The starting design is a 74-residue helical minibinder directed at a SUF system NifU family Fe-S cluster assembly protein from a Deltaproteobacteria bacterium. All structures and binding effects described here are computed, and none has been measured.

Target: MLSTADPLDALYRDVVLEHYRKPRNRKPLNHPSASALVQNPLCGDQVRVEIRLERDRLSEVSVRARGCSITVAAGSVMTELVRGCSAQEVRGLMTALRQIVYGEPAASALDDRLRAFARVAQLPARERCALLPWEGLVQALESDSSAA

Starting design: SLKEKLKKFFIKEAKKNPPYMAVLIFKKEAEENGVSERTAKRYAKEFAGFFIKNAKLSRQDKEEFVKLLKGLDQ

This is the structural model for those sequences.
């Protein structure tokens, strides 16, 4: 259950709970390159993602999430992981997170902040909560007309 | 009172979060308000019991809360 001896529970607590209670990078960007608003139709969670691109890499990312703690924490973690990433690198990280939250085999050299979401595979119907901010980021990256 | 404030906080978080997260969030909030771990566990059991009795929960969420409450006794 909620055992302090379980390393997965400790990692989840150190990352997911922290990022829920103290979410990072929530301030709106002054001059975003693109933005997206996404919603989980099952639970109504909403995420607004704003990005700034420099040389096709993310120089700044802002996320404002409204919903469950998993969505809020996932958005906060995302903003830290994707700084400096290309769109392709973002898709790779999202694929890894999807594998983690669905309990599928994933690469062993993943950042602990992604691995922290492995507990989500044990929670009914919460996989989409973890992925929603990443869907918003991908949508923002795809909607940047200057990159088309 | 602090207990009433914490009860309202628990119910708010439990409405929008999985049961296990609601308990974790609550325990951290109680800790930051100076409530001992023993007292926080007791409050979590009481407030979860109230929430289960009075809220519309899916079968899965009810079962998860019941499992969590049993774990708090250990």

The binder's helix 2 lies along a target helix, with Y20, M21 and L24 against target Y12, I25 against target Y20, and K28 against target L17 and R21. Binder E29 and E32 form salt bridges with R21. From helix 1 and the following loop, binder E13 and N17 hydrogen-bond to target Y20 and S69, respectively. Replacements always refer to the binder, and each mutant is compared with the template, the best design so far.

## Mutant 1

Y20Q/L24E scores below the template. Binder Y20 in helix 2 originally contacts target L2, Y12 and R119, and L24 also rests on Y12. The mutant has no reliable pose. Making both side chains polar may leave Y12 poorly covered in this background.

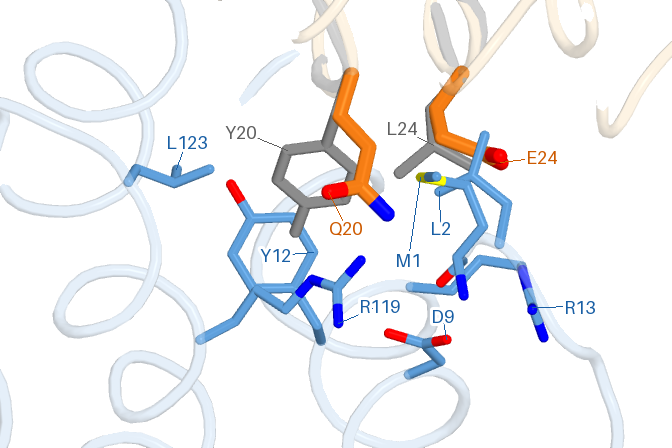
Y20Q/L24E overlaid on the template's pose near target L2, Y12 and R13, with old side chains gray, new ones orange and target residues blue. In every panel, a dashed line is a polar contact in that particular model; a bond that most other predictions lack is treated as absent in the text.

## Mutant 2

With K16E/E29N/D61S, predicted affinity decreases. Binder K16 and D61 only graze the target, whereas E29 pairs with target R21. The model cannot place the mutant with confidence. Neutral asparagine cannot keep that salt bridge, a plausible but unisolated cause.

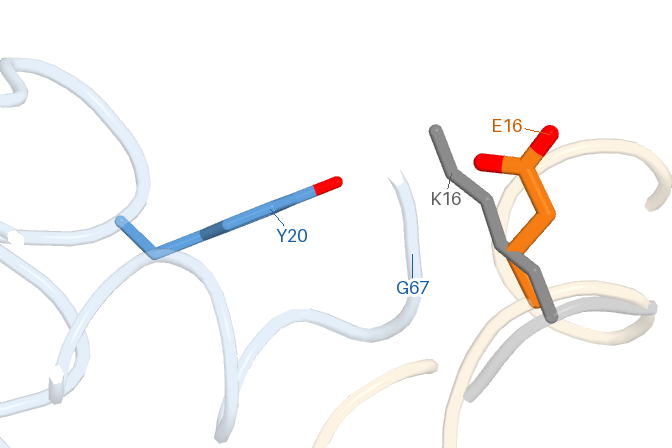
K16E overlaid on the template's pose, with target Y20 and G67.

## Mutant 3

Y20Q/K28A scores far above the template and replaces it. Q20 retains contact with target L2, and A28 with target R21. Binder K16 gains a backbone hydrogen bond to target R126, and binder M21 reaches target R13. Removing a positive charge beside R21 may relieve repulsion, although the two replacements are not tested separately.

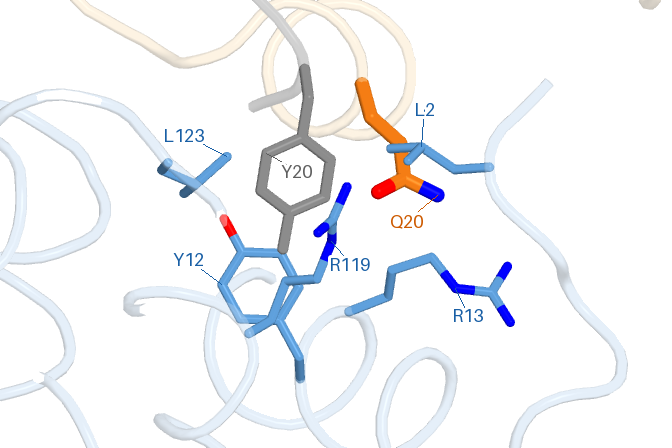
Y20Q among target L2, Y12, R13 and R119.

## Mutant 4

A28Q/K67Y is predicted to destabilize the complex greatly. In the template, A28 sits against target R21, and K67 in helix 4 against target M1. No dependable pose remains, so it is unclear which bulkier side chain is responsible.

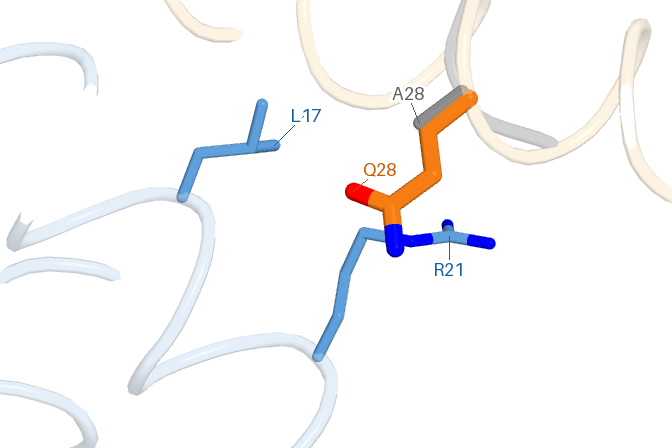
A28Q overlaid on the template's pose, beside target L17 and R21.

## Mutant 5

A28S/E29M/L68M is much less likely to bind, by the model, and its placement is uncertain. Binder L68 has no persistent target contact, but A28 and E29 both meet target R21. As in mutant 2, the acid at 29 is removed, which suggests that its salt bridge matters.

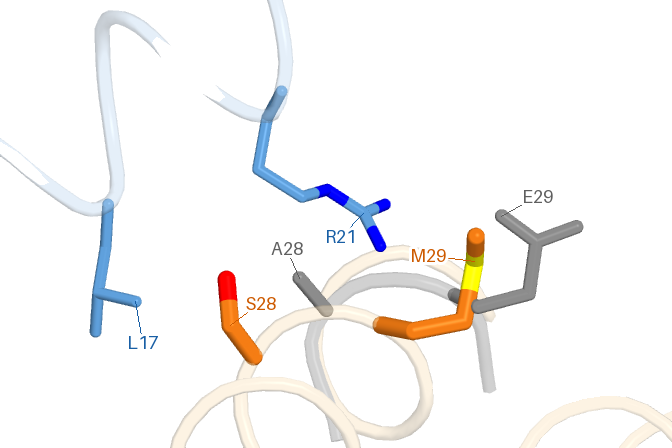
A28S/E29M beside target L17 and R21.

## Mutant 6

Predicted affinity increases with L24E/A44L/F50Y, which becomes the template. E24 lies against target R13, as the leucine did, while positions 44 and 50 in helix 3 remain without steady target contacts. Binder P18 gains contact with target I70, and binder Q20 a hydrogen bond to target D9. An acid may suit the neighboring arginine, though no salt bridge appears. L24E also occurs in the lower-scoring mutant 1, so its value may depend on context, or the gain may come from helix 3.

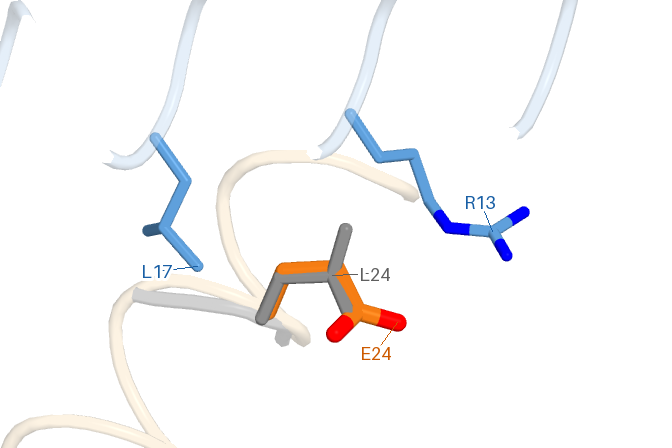
L24E next to target R13 and L17.

## Mutant 7

Q20E/E32Q/Q60F scores about level with the template, which is retained. Position 20 trades hydrogen bonds to target D9 and R119 for a salt bridge with R119. Position 32 makes the opposite exchange at target R21, from salt bridge to hydrogen bond, and F60 touches target P124 as the glutamine did. These changes may offset one another.

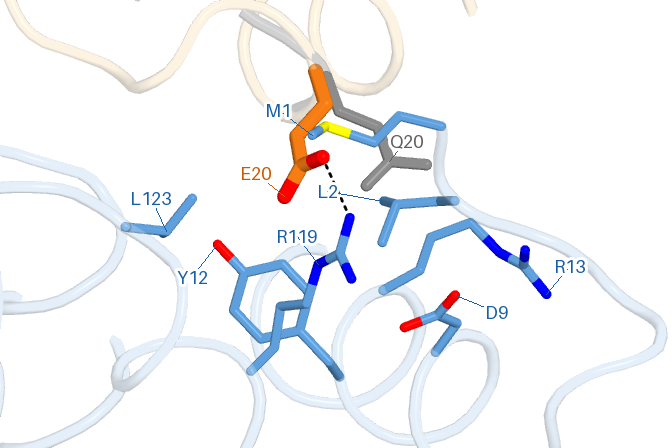
Q20E with target L2, D9, R13 and R119.

## Mutant 8

K16D/P18Q/M21Y is far inferior by the score and yields no trustworthy pose. In the template, K16 hydrogen-bonds to target Y20, P18 nestles against target I70, L123 and R126, and M21 covers target Y12, V16 and L17. Reversing the charge at 16 or putting a rigid ring at 21 could each disrupt this central region.

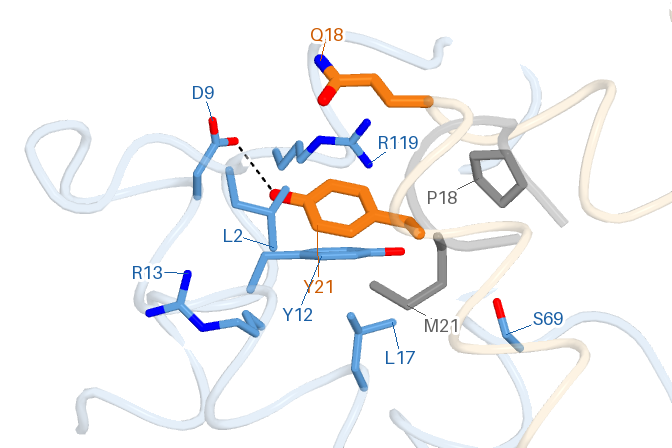
M21Y/P18Q near target Y12, L17 and S69.

## Mutant 9

For N17S/I25V, predicted affinity decreases sharply. The shorter S17 loses the asparagine's hydrogen bonds to target S69, and V25 keeps target Y20 but loses L17. The binder shifts: E13 moves from target Y20 to S69, K16 also releases Y20, and K12 pairs with target D45. The longer original side chains appear to hold the binder in register.

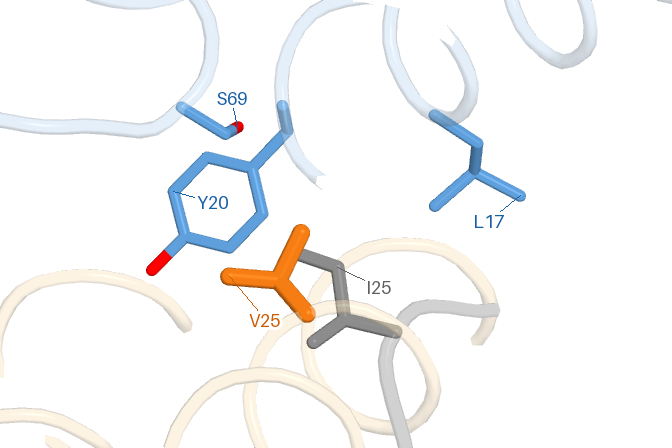
I25V with target L17, Y20 and S69.

## Mutant 10

E13Q/E64M scores far below the template, with no well-defined pose. Binder E13 lies against target Y20 and hydrogen-bonds to it, whereas E64 only brushes target R119. Glutamine is a weaker acceptor than a carboxylate, so position 13 is the likelier, though unproven, cause.

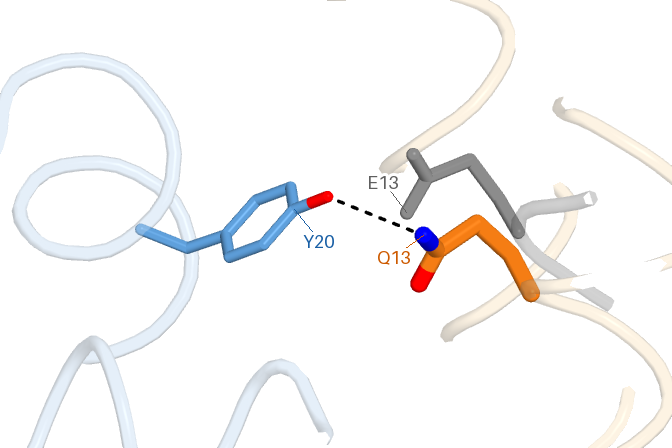
E13Q beside target Y20.

## Mutant 11

P18Q/Q20W/Q60F is predicted to destabilize the complex substantially. Q18 hydrogen-bonds to target Y12 but gives up the proline's contacts with L123 and R126. W20 exchanges hydrogen bonds to target D9 and R119 for contact with L2 and Y12, and F60 additionally reaches target L123. These contacts do not clearly explain so large a loss.

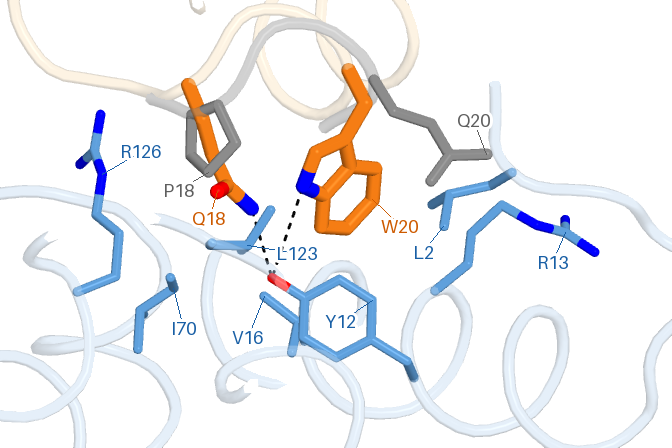
P18Q/Q20W with target L2, Y12, I70 and L123.

## Mutant 12

P18E/Q20Y is superior by the score and is carried forward. E18 hydrogen-bonds to target Y12 and keeps contact with L123. The restored tyrosine at 20 loses the glutamine's hydrogen bonds but spreads across target L2, T4, Y12 and R13, while binder M21 loses target L17. The similar mutant 11 fares poorly, so the precise side chains seem to matter. Tyrosine's success here also hints that K28A drives the gain in mutant 3.

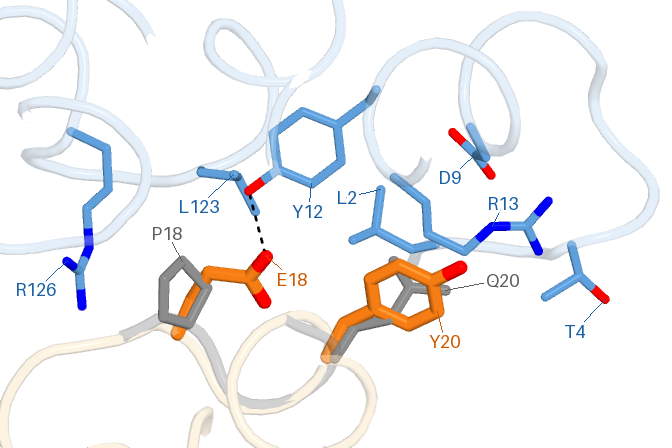
Q20Y/P18E among target L2, T4, Y12, R13 and L123.

## Mutant 13

By the model, N17Q/M21Q/E64Q is far less likely to bind, and its pose is unresolved. Binder E64 is peripheral, but N17 hydrogen-bonds to target S69 and M21 rests on target Y12 and V16. Together with mutant 9, this suggests that position 17 needs asparagine's exact reach, although a polar residue at 21 may also be costly.

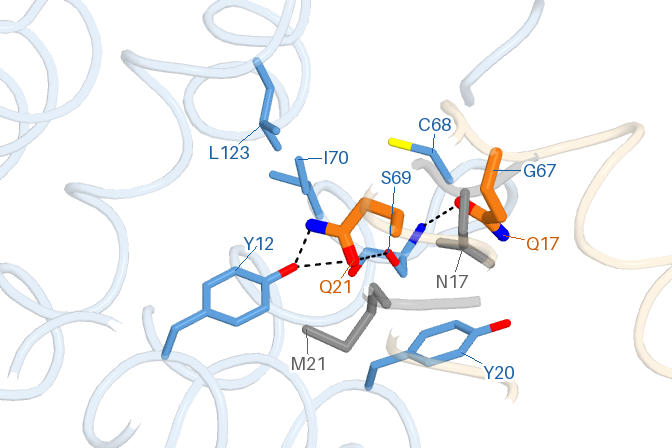
M21Q/N17Q near target Y12, C68 and S69.

## Mutant 14

K16Q/A28E/Q60E is inferior by the score. Q16 hydrogen-bonds to the backbone of target G67 instead of to target Y20, and position 60 loses its light contact with target P124. Binder E28 and E24 gain salt bridges with target R21 and R13, respectively. The added ion pairs may not repay the lost bond to Y20 or the extra bulk at 28.

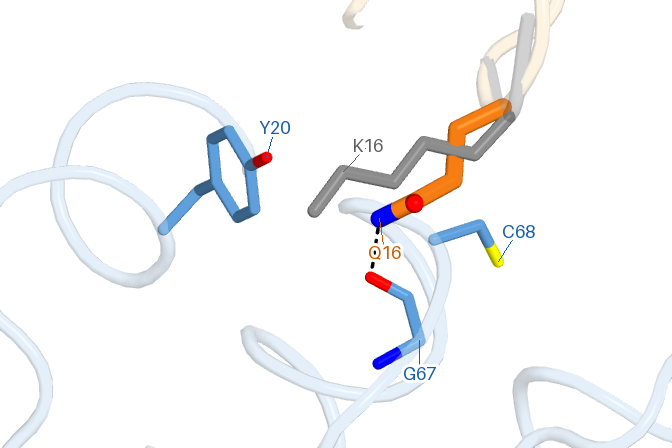
K16Q with target Y20, G67 and C68.

## Mutant 15

Predicted affinity decreases with Y20M/M21I. M20 keeps target Y12 and R13 and reaches R119, but loses L2 and T4. I21 contacts target Y12 and V16 as the methionine did. Further along helix 2, A28 loses target L17 and E29 loses its salt bridge with target R21, suggesting that the replacements alter how the helix seats.

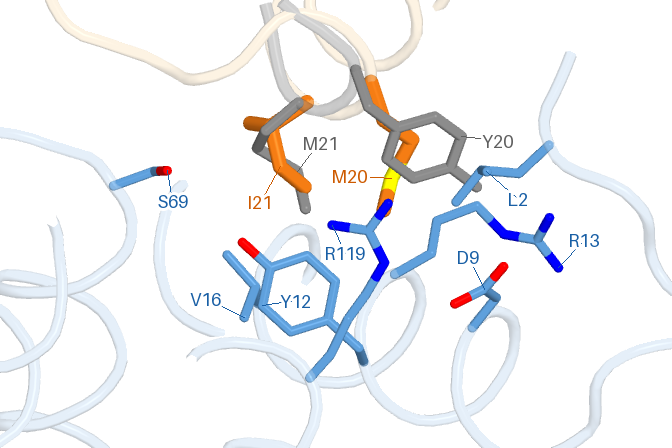
Y20M/M21I with target L2, Y12, R13 and V16.

## Mutant 16

I25L/A28K/K62Q scores below the template. L25 keeps target Y20 but trades L17 for R21, and binder Y20 loses target L2. Position 62 has no lasting target contact in either form. K28 puts a positive charge close to target R21, consistent with the repulsion inferred for mutant 3.

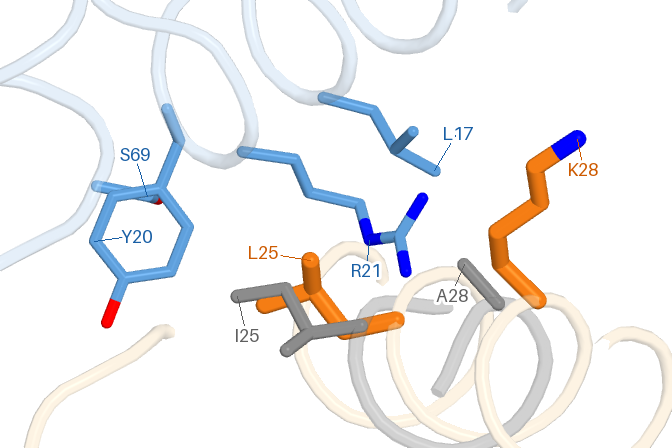
I25L/A28K beside target L17, Y20 and R21.

## The final design

Mutant 12 is the best design overall. It differs from the start by P18E/L24E/K28A/A44L/F50Y, scores far above it, and has a confidently predicted interface.

Final design: SLKEKLKKFFIKEAKKNEPYMAVEIFKAEAEENGVSERTAKRYLKEFAGYFIKNAKLSRQDKEEFVKLLKGLDQ

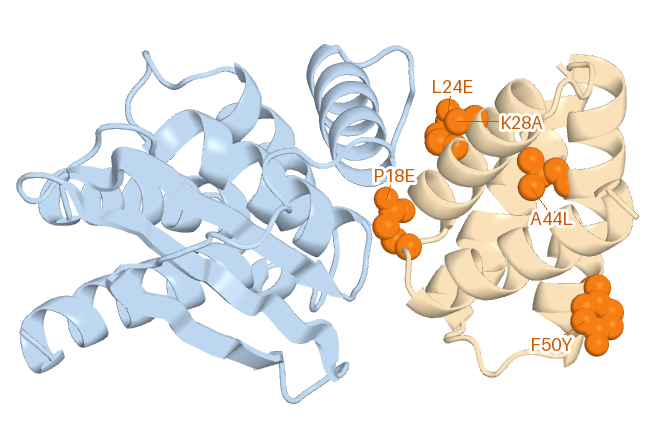
The final complex, with the target pale blue, the binder pale orange and side chains that differ from the start as orange spheres.

## What the target favors

The predictions favor a nonpolar strip on binder helix 2, with methionine at 21 against target Y12 and V16, isoleucine at 25 against target L17 and Y20, and a small alanine at 28. Binder position 20 accommodates several side chains, and the best design uses tyrosine to cover target L2, T4, Y12 and R13.

Polar contacts flank this strip. The favored binder has E13 and K16 hydrogen-bonding to target Y20, N17 to target S69, and E18 to target Y12. Acids face the target's arginines: E24 beside R13, and E29 and E32 paired with R21, with E32 appearing the more replaceable.

The predictions argue against lysine at 28, removing the acid at 13 or 29, changing the length of N17, and replacing M21 or I25. Extra salt bridges do not by themselves ensure a better score. Because every mutant combines replacements, these preferences for individual positions remain inferences.